# Minibinder variants against an Acinetobacter antitoxin-domain protein

The target is the antitoxin Xre/MbcA/ParS-like toxin-binding domain-containing protein from Acinetobacter.

Target sequence: MTLLEQQAVPTVVLGKSVLRAAKLLSISQSQLAIVLDMDVEAITQLQNQPELDPNSKQGKLALLLIRLYQALHALTGGDQAAMKIFLTSENRVTSGIPIHQIETMSGLISVLNFVEAIV

Starting binder sequence: SNLTKAEKKLRRKVIQKYFSLYLFELFFKKADKEERKKLLKEFEKKLEENKKEMEKMKKIDPKAAQKAEKIALNSLDYLKKNVN

Here is the predicted structure of the unmutated complex.
């Protein structure tokens, strides 16, 4: 159950949740910055003071990334190695490597659609 | 949709087992021909081992069962076509 998909999400909850999702997905700081459309200073600030506006572009991307983590967690039973293998391997259905595809909104949605179709 | 606690647990277990079958395709793509033959054999073995639980899942949540089975069978077809 994703509490973050309900109504207004506190900015601190969203910020902490996306950082935890990124850690458990083994996404580097530099990769996370690209996924969330943030520069290095913005991602550093997020890590030091985890606040993210759920109505911003970055907040919407964070919600999508958290959904991806939750779906992958459900599919793998929380096996981080399995989640990493999925993210780093070519996916014939999405026509790319998920860890790179999530660098754009359309790629993130495509990967999310694949994973959520199974759950 | 009003599944019991035991039925929800079965559904989760079957979905996870069938997703683990999809992961064989990911390992298969990185493997040489000898390893590919081993991976296909193991995929088929696990698919057979999971068959009874999938039949139970089809009775409790047929749409979810169809989705999980489709992904696994699509991977099986890919493995068979690319093992040699």
């Amino acid at each position: 159950m994703t509490l973050l998909e309900q109504q207004a999400v506190p900015t601190v909850v969203l910020g902490k949740s996306v950082l935890r999702a990124a850690k458990l997905l083994s996404i580097s700081q530099s990769q996370l910055a690209i996924v969330l459309d943030m520069d290095v200073e913005a991602i550093t600030q997020l890590q030091n003071q985890p606040e993210l506006d759920p109505n911003s572009k970055q907040g919407k991307l964070a919600l999508l990334l958290i959904r991806l983590y939750q779906a992958l967690h459900a599919l793998t039973g929380g096996d981080q190695a399995a989640m990493k293998i999925f993210l780093t391997s070519e996916n014939r259905v999405t026509s790319g490597i998920p860890i790179h595809q999530i660098e754009t909104m359309s790629g993130l949605i495509s990967v999310l659609n694949f994973v959520e179709a199974i759950v | 949709s009003n599944l019991t606690k035991a039925e929800k647990k079965l559904r989760r277990k079957v979905i996870q087992k069938y997703f683990s079958l999809y992961l064989f395709e990911l390992f298969f793509k990185k493997a040489d021909k000898e390893e590919r033959k081993k991976l296909l054999k193991e995929f088929e073995k696990k698919l057979e081992e999971n068959k009874k639980e999938m039949e139970k899942m089809k009775k409790i949540d047929p749409k979810a069962a169809q989705k999980a089975e489709k992904i696994a069978l699509n991977s099986l077809d890919y493995l068979k076509k690319n093992v040699n």

All structures and effects on binding described here are computed, not measured.

## Helices 1 and 3 at the target's nonpolar surface

The first variant combines Phe19→Glu in binder helix 1 with Tyr78→Phe in helix 3, and is predicted to weaken binding. In the starting design, Phe19 rests against the target's Leu75, Thr76 and Ile118, while Tyr78 lies along the target's Arg92. The variant has no reliable bound structure. A charge on that largely nonpolar patch is a plausible cost, although the loss of the tyrosine hydroxyl may also matter. The start remains the working design.

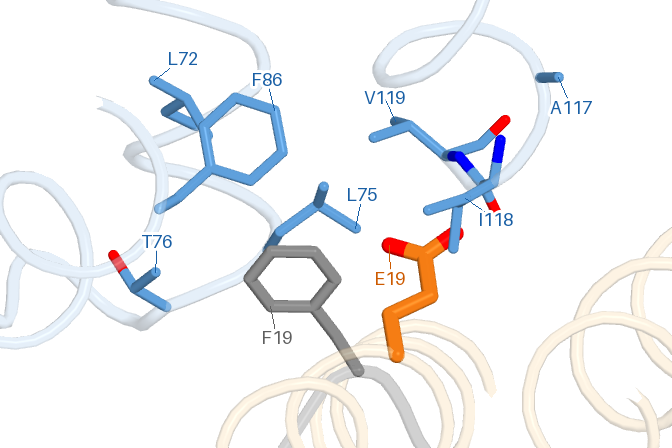
Phe19→Glu overlaid on the earlier pose, with the old side chain gray, the new one orange and target residues, including Leu75, Thr76 and Ile118, blue. The close-ups each come from a single predicted structure, whose polar contacts are dashed; the text counts only contacts that most of the models share.

Pairing Phe19→Leu with Ser75→Phe in helix 3 makes the design much less likely to bind, by the model. Leucine keeps position 19 nonpolar but lacks the ring's broad face. Binder Ser75 only grazes the target's Arg92, and there may be no room for phenylalanine. With the variant's placement uncertain, either substitution could be responsible, and neither is kept.

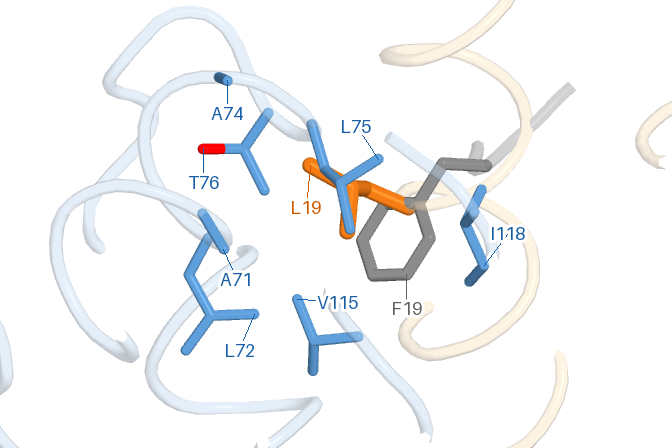
Phe19→Leu overlaid on the earlier pose, near target Leu75, Thr76 and Ile118.

Leu10→Phe in helix 1 and Ile71→Leu in helix 3 are together predicted to strengthen binding greatly. Ile71 touches the target's Ile118, whereas Leu71 reaches both Ile118 and Phe114. Moving the side chain's branch away from the backbone may improve the fit, and leucine generally suits a helix better. Position 10 makes no lasting target contact before or after, so the contacts point to Leu71, but its effect is not isolated. Both substitutions enter the working design.

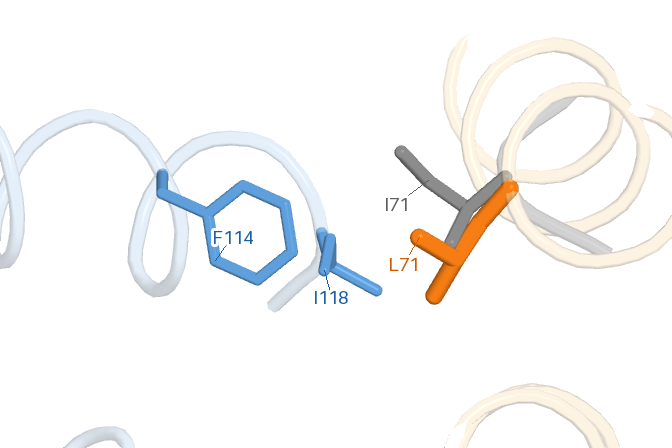
Ile71→Leu beside target Phe114 and Ile118.

## Around the target's Arg92 loop

Glu25→Gln with Lys29→Leu, both in helix 1, is expected to hurt. Glu25 forms a salt bridge with the target's Arg92, which neutral Gln25 scarcely reaches. Leu29 removes a positive charge near that arginine, but also gives up the lysine's contact with it and a hydrogen bond to the backbone of target Glu90. Elsewhere, binder Leu23 gains contact with target Phe86, and binder Leu26 leaves target Ile85. The lost interactions seem to outweigh any relief from repulsion.

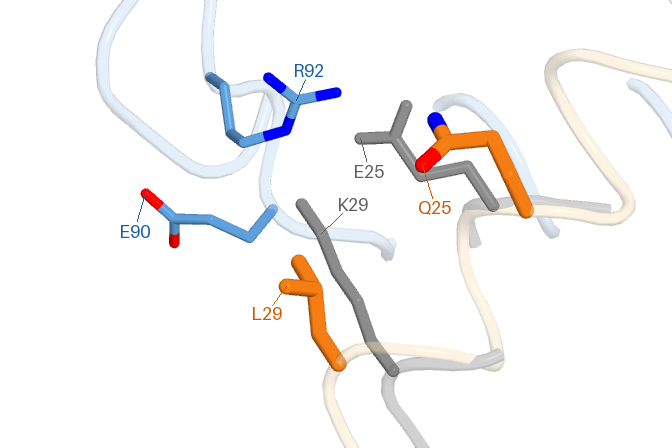
Lys29→Leu and Glu25→Gln with target Glu90 and Arg92.

The next variant carries Glu25→Tyr and Tyr78→Glu, and predicted binding is much weaker. The salt bridge to target Arg92 effectively moves from helix 1 to helix 3: Glu78 now makes it, while Tyr25 hardly meets the arginine. Binder Leu23 picks up target Phe86, but binder Phe27 and Lys29 lose their packing against target Ile85 and Arg92, respectively. Simply having a salt bridge to Arg92 is apparently not enough, and the working design stands.

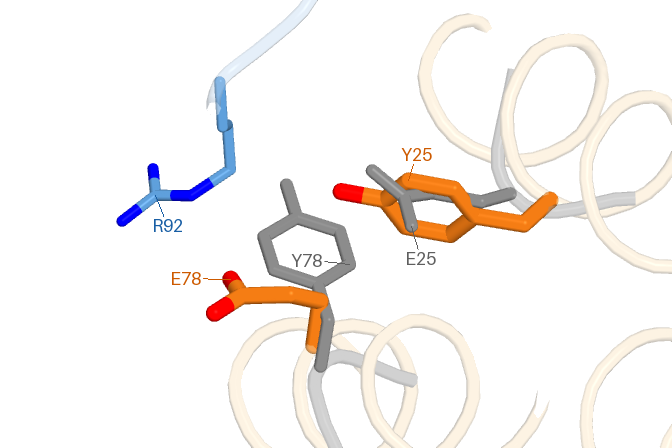
Tyr78→Glu and Glu25→Tyr around target Arg92.

## Along the binding face of helix 1

Phe19→Tyr, on its own, is predicted to weaken binding sharply. In the working design, Phe19 sits among the target's Leu75, Thr76, Phe86 and Ile118. Tyrosine adds only a hydroxyl, yet the model can no longer place the binder with confidence. The site probably lacks either room for that group or a hydrogen-bond partner to repay its removal from water.

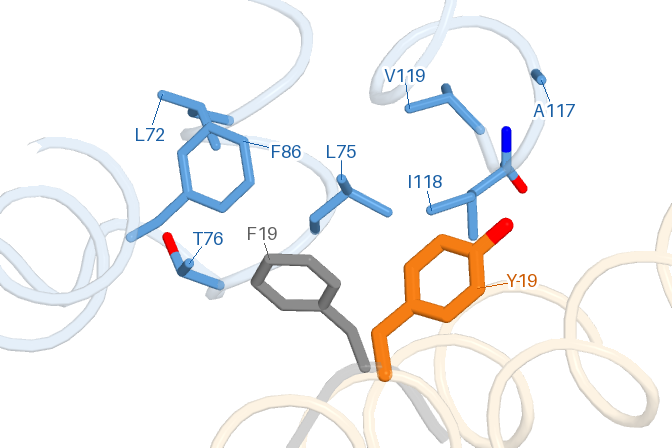
Phe19→Tyr overlaid on the earlier pose, among target Leu75, Thr76, Phe86 and Ile118.

When Phe19→Tyr is joined by Ser75→Leu, the design is again far less likely to bind, by the model. The leucine puts a larger nonpolar group where binder Ser75 only brushes target Arg92, but no dependable complex emerges. The tyrosine could account for the result alone, so this variant says little about leucine at position 75.

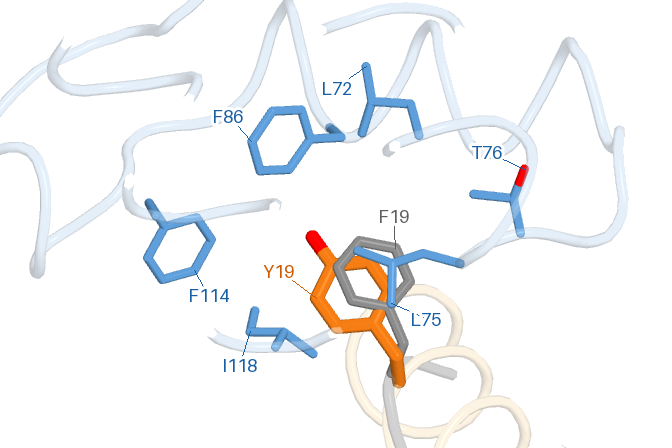
Phe19→Tyr with target Leu75, Thr76, Phe86, Phe114 and Ile118.

Gln16→Met together with Lys30→His is expected to hurt badly. Gln16 hydrogen-bonds to the backbone of target Ala74 and leans against target Leu75, whereas Lys30 has only a glancing contact with target Ser89. The new side chains cannot be located reliably. Methionine is similar in length to glutamine but cannot donate that hydrogen bond, which makes it the more likely cause without clearing the histidine.

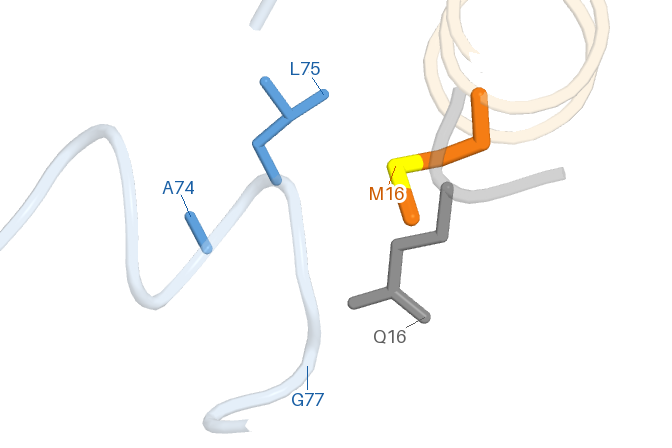
Gln16→Met near target Ala74, Leu75 and Gly77.

Combining Tyr22→Leu and Lys29→Glu brings a large drop in predicted binding. Tyr22 lies against the target's Phe86 and Phe114 and hydrogen-bonds to its Asn91, and leucine offers neither the ring nor the hydroxyl. Glu29 might attract target Arg92, but it cannot replace lysine as a donor to the backbone of target Glu90. The model settles on no clear arrangement, so these explanations rest on the old contacts.

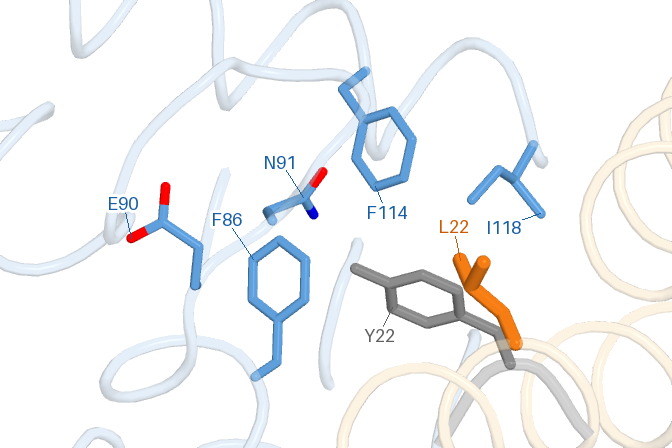
Tyr22→Leu beside target Phe86, Asn91 and Phe114.

With Ile15→Asn and Leu26→Glu, modelled binding is much weaker. Ile15 sits at the fringe of the target's Leu75, Ile118 and Val119, while Leu26 presses against its Ile85 and Ser89. Both substitutions make a nonpolar position polar, and asparagine is also a poor helix former. Either could explain why the variant finds no convincing position on the target. The working design is unchanged.

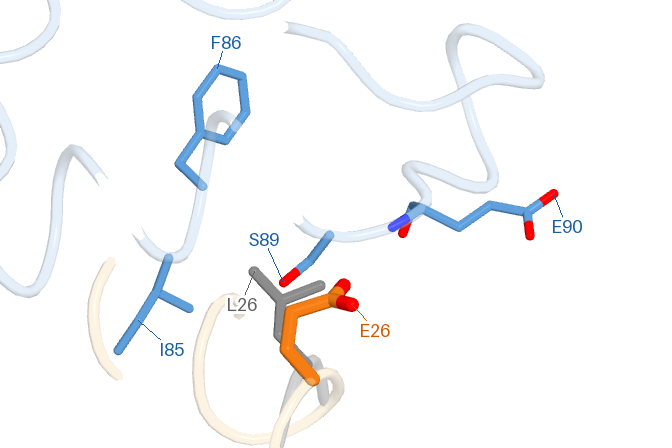
Leu26→Glu with target Ile85, Phe86, Ser89 and Glu90.

## Behind the interface and along its rim

Met57→Leu in helix 2 and Leu79→Met in helix 3 are expected to help, and both are carried forward. Neither position holds a steady contact with the target, before or after, so the contacts do not explain the gain. Better packing within the binder is one possibility.

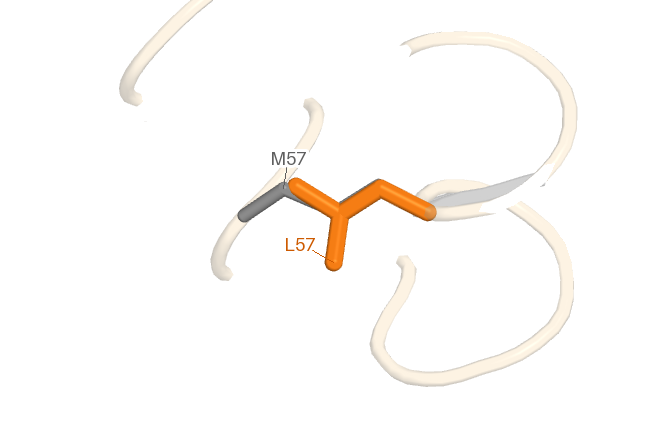
Met57→Leu, with no target residue near enough to be drawn.

Phe27→Val, in helix 1, is predicted to strengthen binding and joins the working design. The phenylalanine rests on target Ile85, which the smaller valine only skims. Because the substitution comes alone, the gain belongs to it, even though direct contact shrinks. Removing a bulky ring may let neighboring side chains settle more comfortably, but the contacts do not establish this.

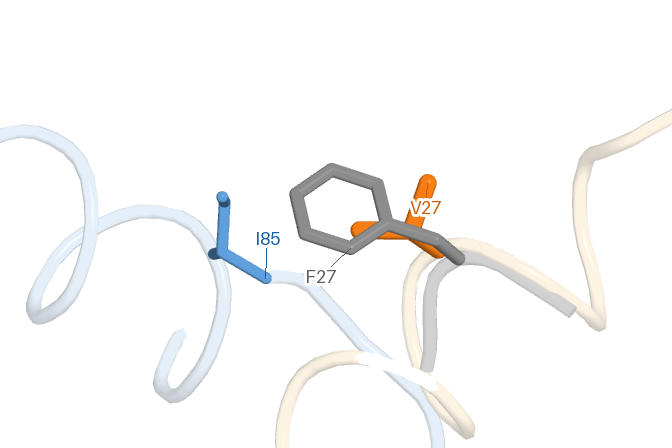
Phe27→Val next to target Ile85.

Lys67→Leu, in helix 3, leaves the design much less likely to bind, by the model. Both side chains make only marginal contact with target Ala117, and the differences appear in helix 1. Binder Tyr22 loses target Phe86, while binder Leu26 trades target Ile85 for Phe86. This suggests an indirect disturbance of the interface, though its route is unclear. Lys67 stays.

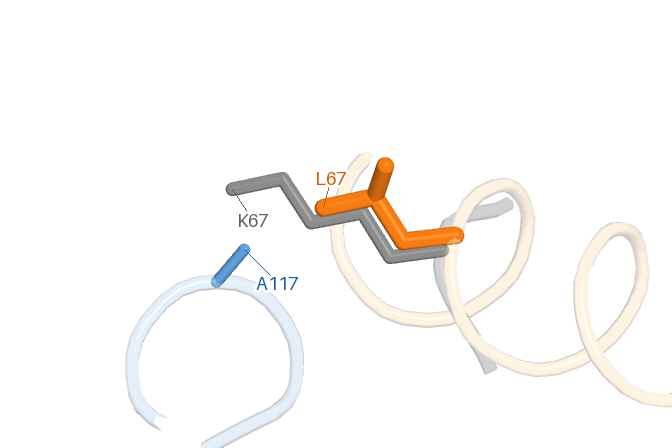
Lys67→Leu near target Ala117.

Arg12→Ile, in helix 1, leaves predicted binding about the same. Isoleucine settles against target Ala74, which arginine hardly touches. The added nonpolar contact may be too small to matter, or may be offset by the loss of a charged, helix-friendly residue. The working design keeps Arg12.

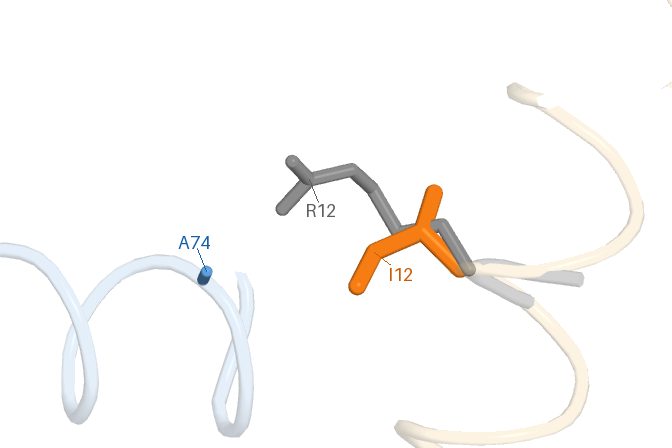
Arg12→Ile beside target Ala74.

## Across the central face of helices 1 and 3

Tyr22→Glu with Glu25→Gln is predicted to weaken binding severely. In the current working design, Tyr22 lies against the target's Phe86 and Phe114, and Glu25 pairs with its Arg92. The variant puts a negative charge at a position facing aromatic rings and removes one from a position facing arginine. Both look unfavorable, but there is no trustworthy bound structure, and their shares cannot be separated.

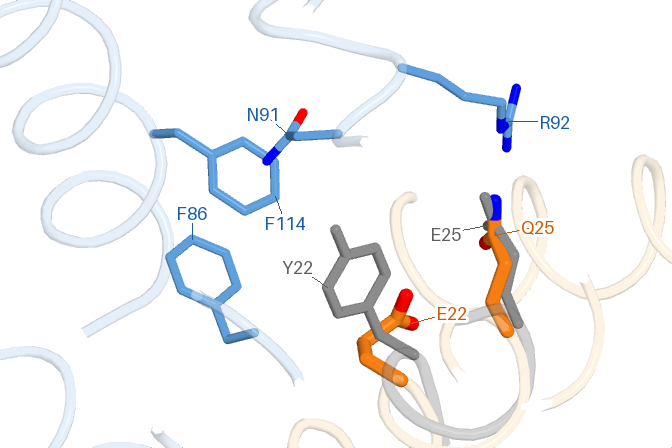
Tyr22→Glu and Glu25→Gln overlaid on the earlier pose, with target Phe86, Asn91, Arg92 and Phe114.

The single substitution Gln16→Phe is expected to hurt a great deal. It removes the amide that bonds to the backbone of target Ala74 and brings a rigid ring to the position beside target Leu75, leaving the binder's placement in doubt. Taken with the methionine variant, it suggests that nonpolar bulk cannot stand in for this hydrogen bond.

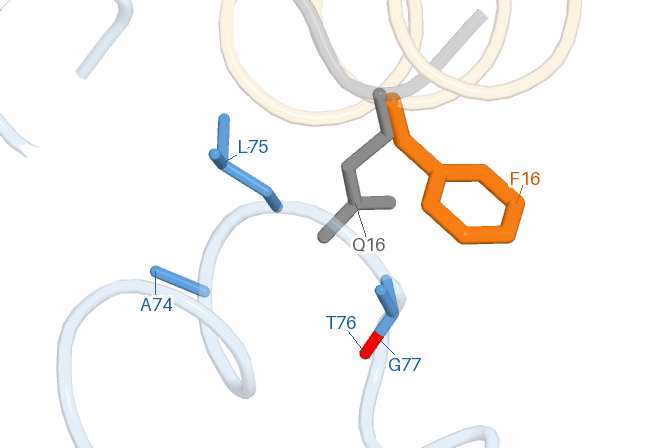
Gln16→Phe near target Ala74, Leu75, Thr76 and Gly77.

A variant with Phe19→Asp and Tyr78→Trp is far less likely to bind, by the model. Aspartate is short and charged, a poor match for the site that Phe19 fills among target Leu75, Thr76, Phe86 and Ile118. Tryptophan enlarges the ring that lies along target Arg92. No reliable complex shows how either is accommodated, though the result agrees with every other variant that replaces Phe19.

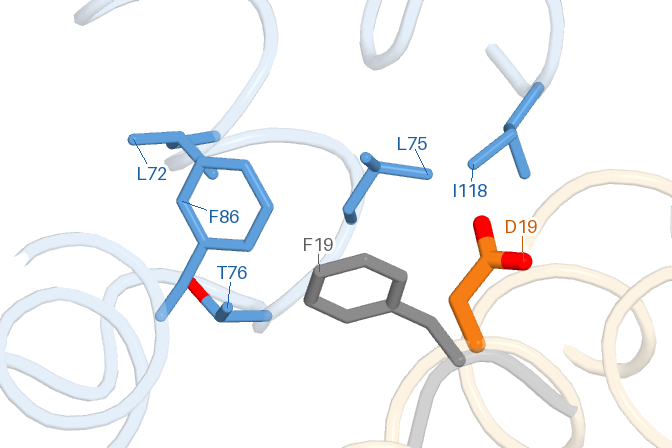
Phe19→Asp overlaid on the earlier pose, among target Leu75, Thr76, Phe86 and Ile118.

Lys30→Ser and Leu71→Thr together cause a steep fall in predicted binding and are not kept. In this working design, Lys30 hydrogen-bonds to target Ser89, and Leu71 spans target Phe114 and Ile118. Neither replacement maintains contact with the target. Serine is probably too short to reach its partner, and threonine too small and polar for the hydrophobic pair.

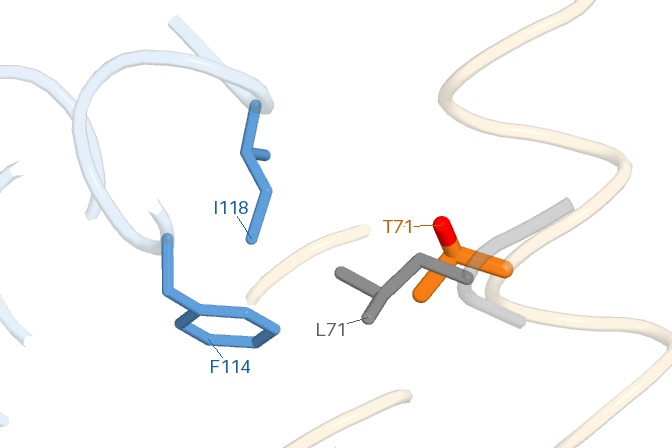
Leu71→Thr with target Phe114 and Ile118.

## The interface as a whole

The best design carries Leu10→Phe, Phe27→Val, Met57→Leu, Ile71→Leu and Leu79→Met. It is predicted to bind much more strongly than the start, and its interface is modelled with confidence.

Final binder sequence: SNLTKAEKKFRRKVIQKYFSLYLFELVFKKADKEERKKLLKEFEKKLEENKKEMEKLKKIDPKAAQKAEKLALNSLDYMKKNVN

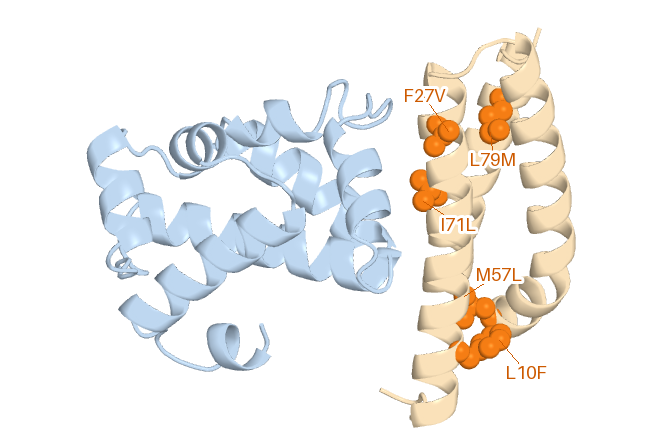
The final complex, with the target pale blue, the binder pale orange and side chains that differ from the start shown as orange spheres.

The predictions favor a closely fitted nonpolar center. At binder position 19, that means phenylalanine against the target's Leu75, Thr76, Phe86 and Ile118, where even an added hydroxyl is costly. They also favor the ring of Tyr22 against target Phe86 and Phe114, and Leu71 against target Phe114 and Ile118. Binder Leu23 and Leu26 extend this surface to target Ala82 and Ile85, respectively. The evidence for positions 22, 26 and 71 comes from paired substitutions, and position 23 is untested.

Around that center, the favored side chains are polar and long enough to reach specific partners. Binder Gln16 and Lys29 bond to the target backbone at Ala74 and Glu90, and binder Lys30 bonds to target Ser89. The target's Arg92 takes a salt bridge from Glu25 and lies against Tyr78. Of these binder residues, only Gln16 is tested alone.

At the rim, the predictions prefer valine to phenylalanine at binder position 27 and lysine to leucine at 67, so more hydrophobic surface is not in itself an advantage. They argue against putting charged or small polar residues in the nonpolar center, and against trading hydrogen bonds to the target backbone for nonpolar bulk.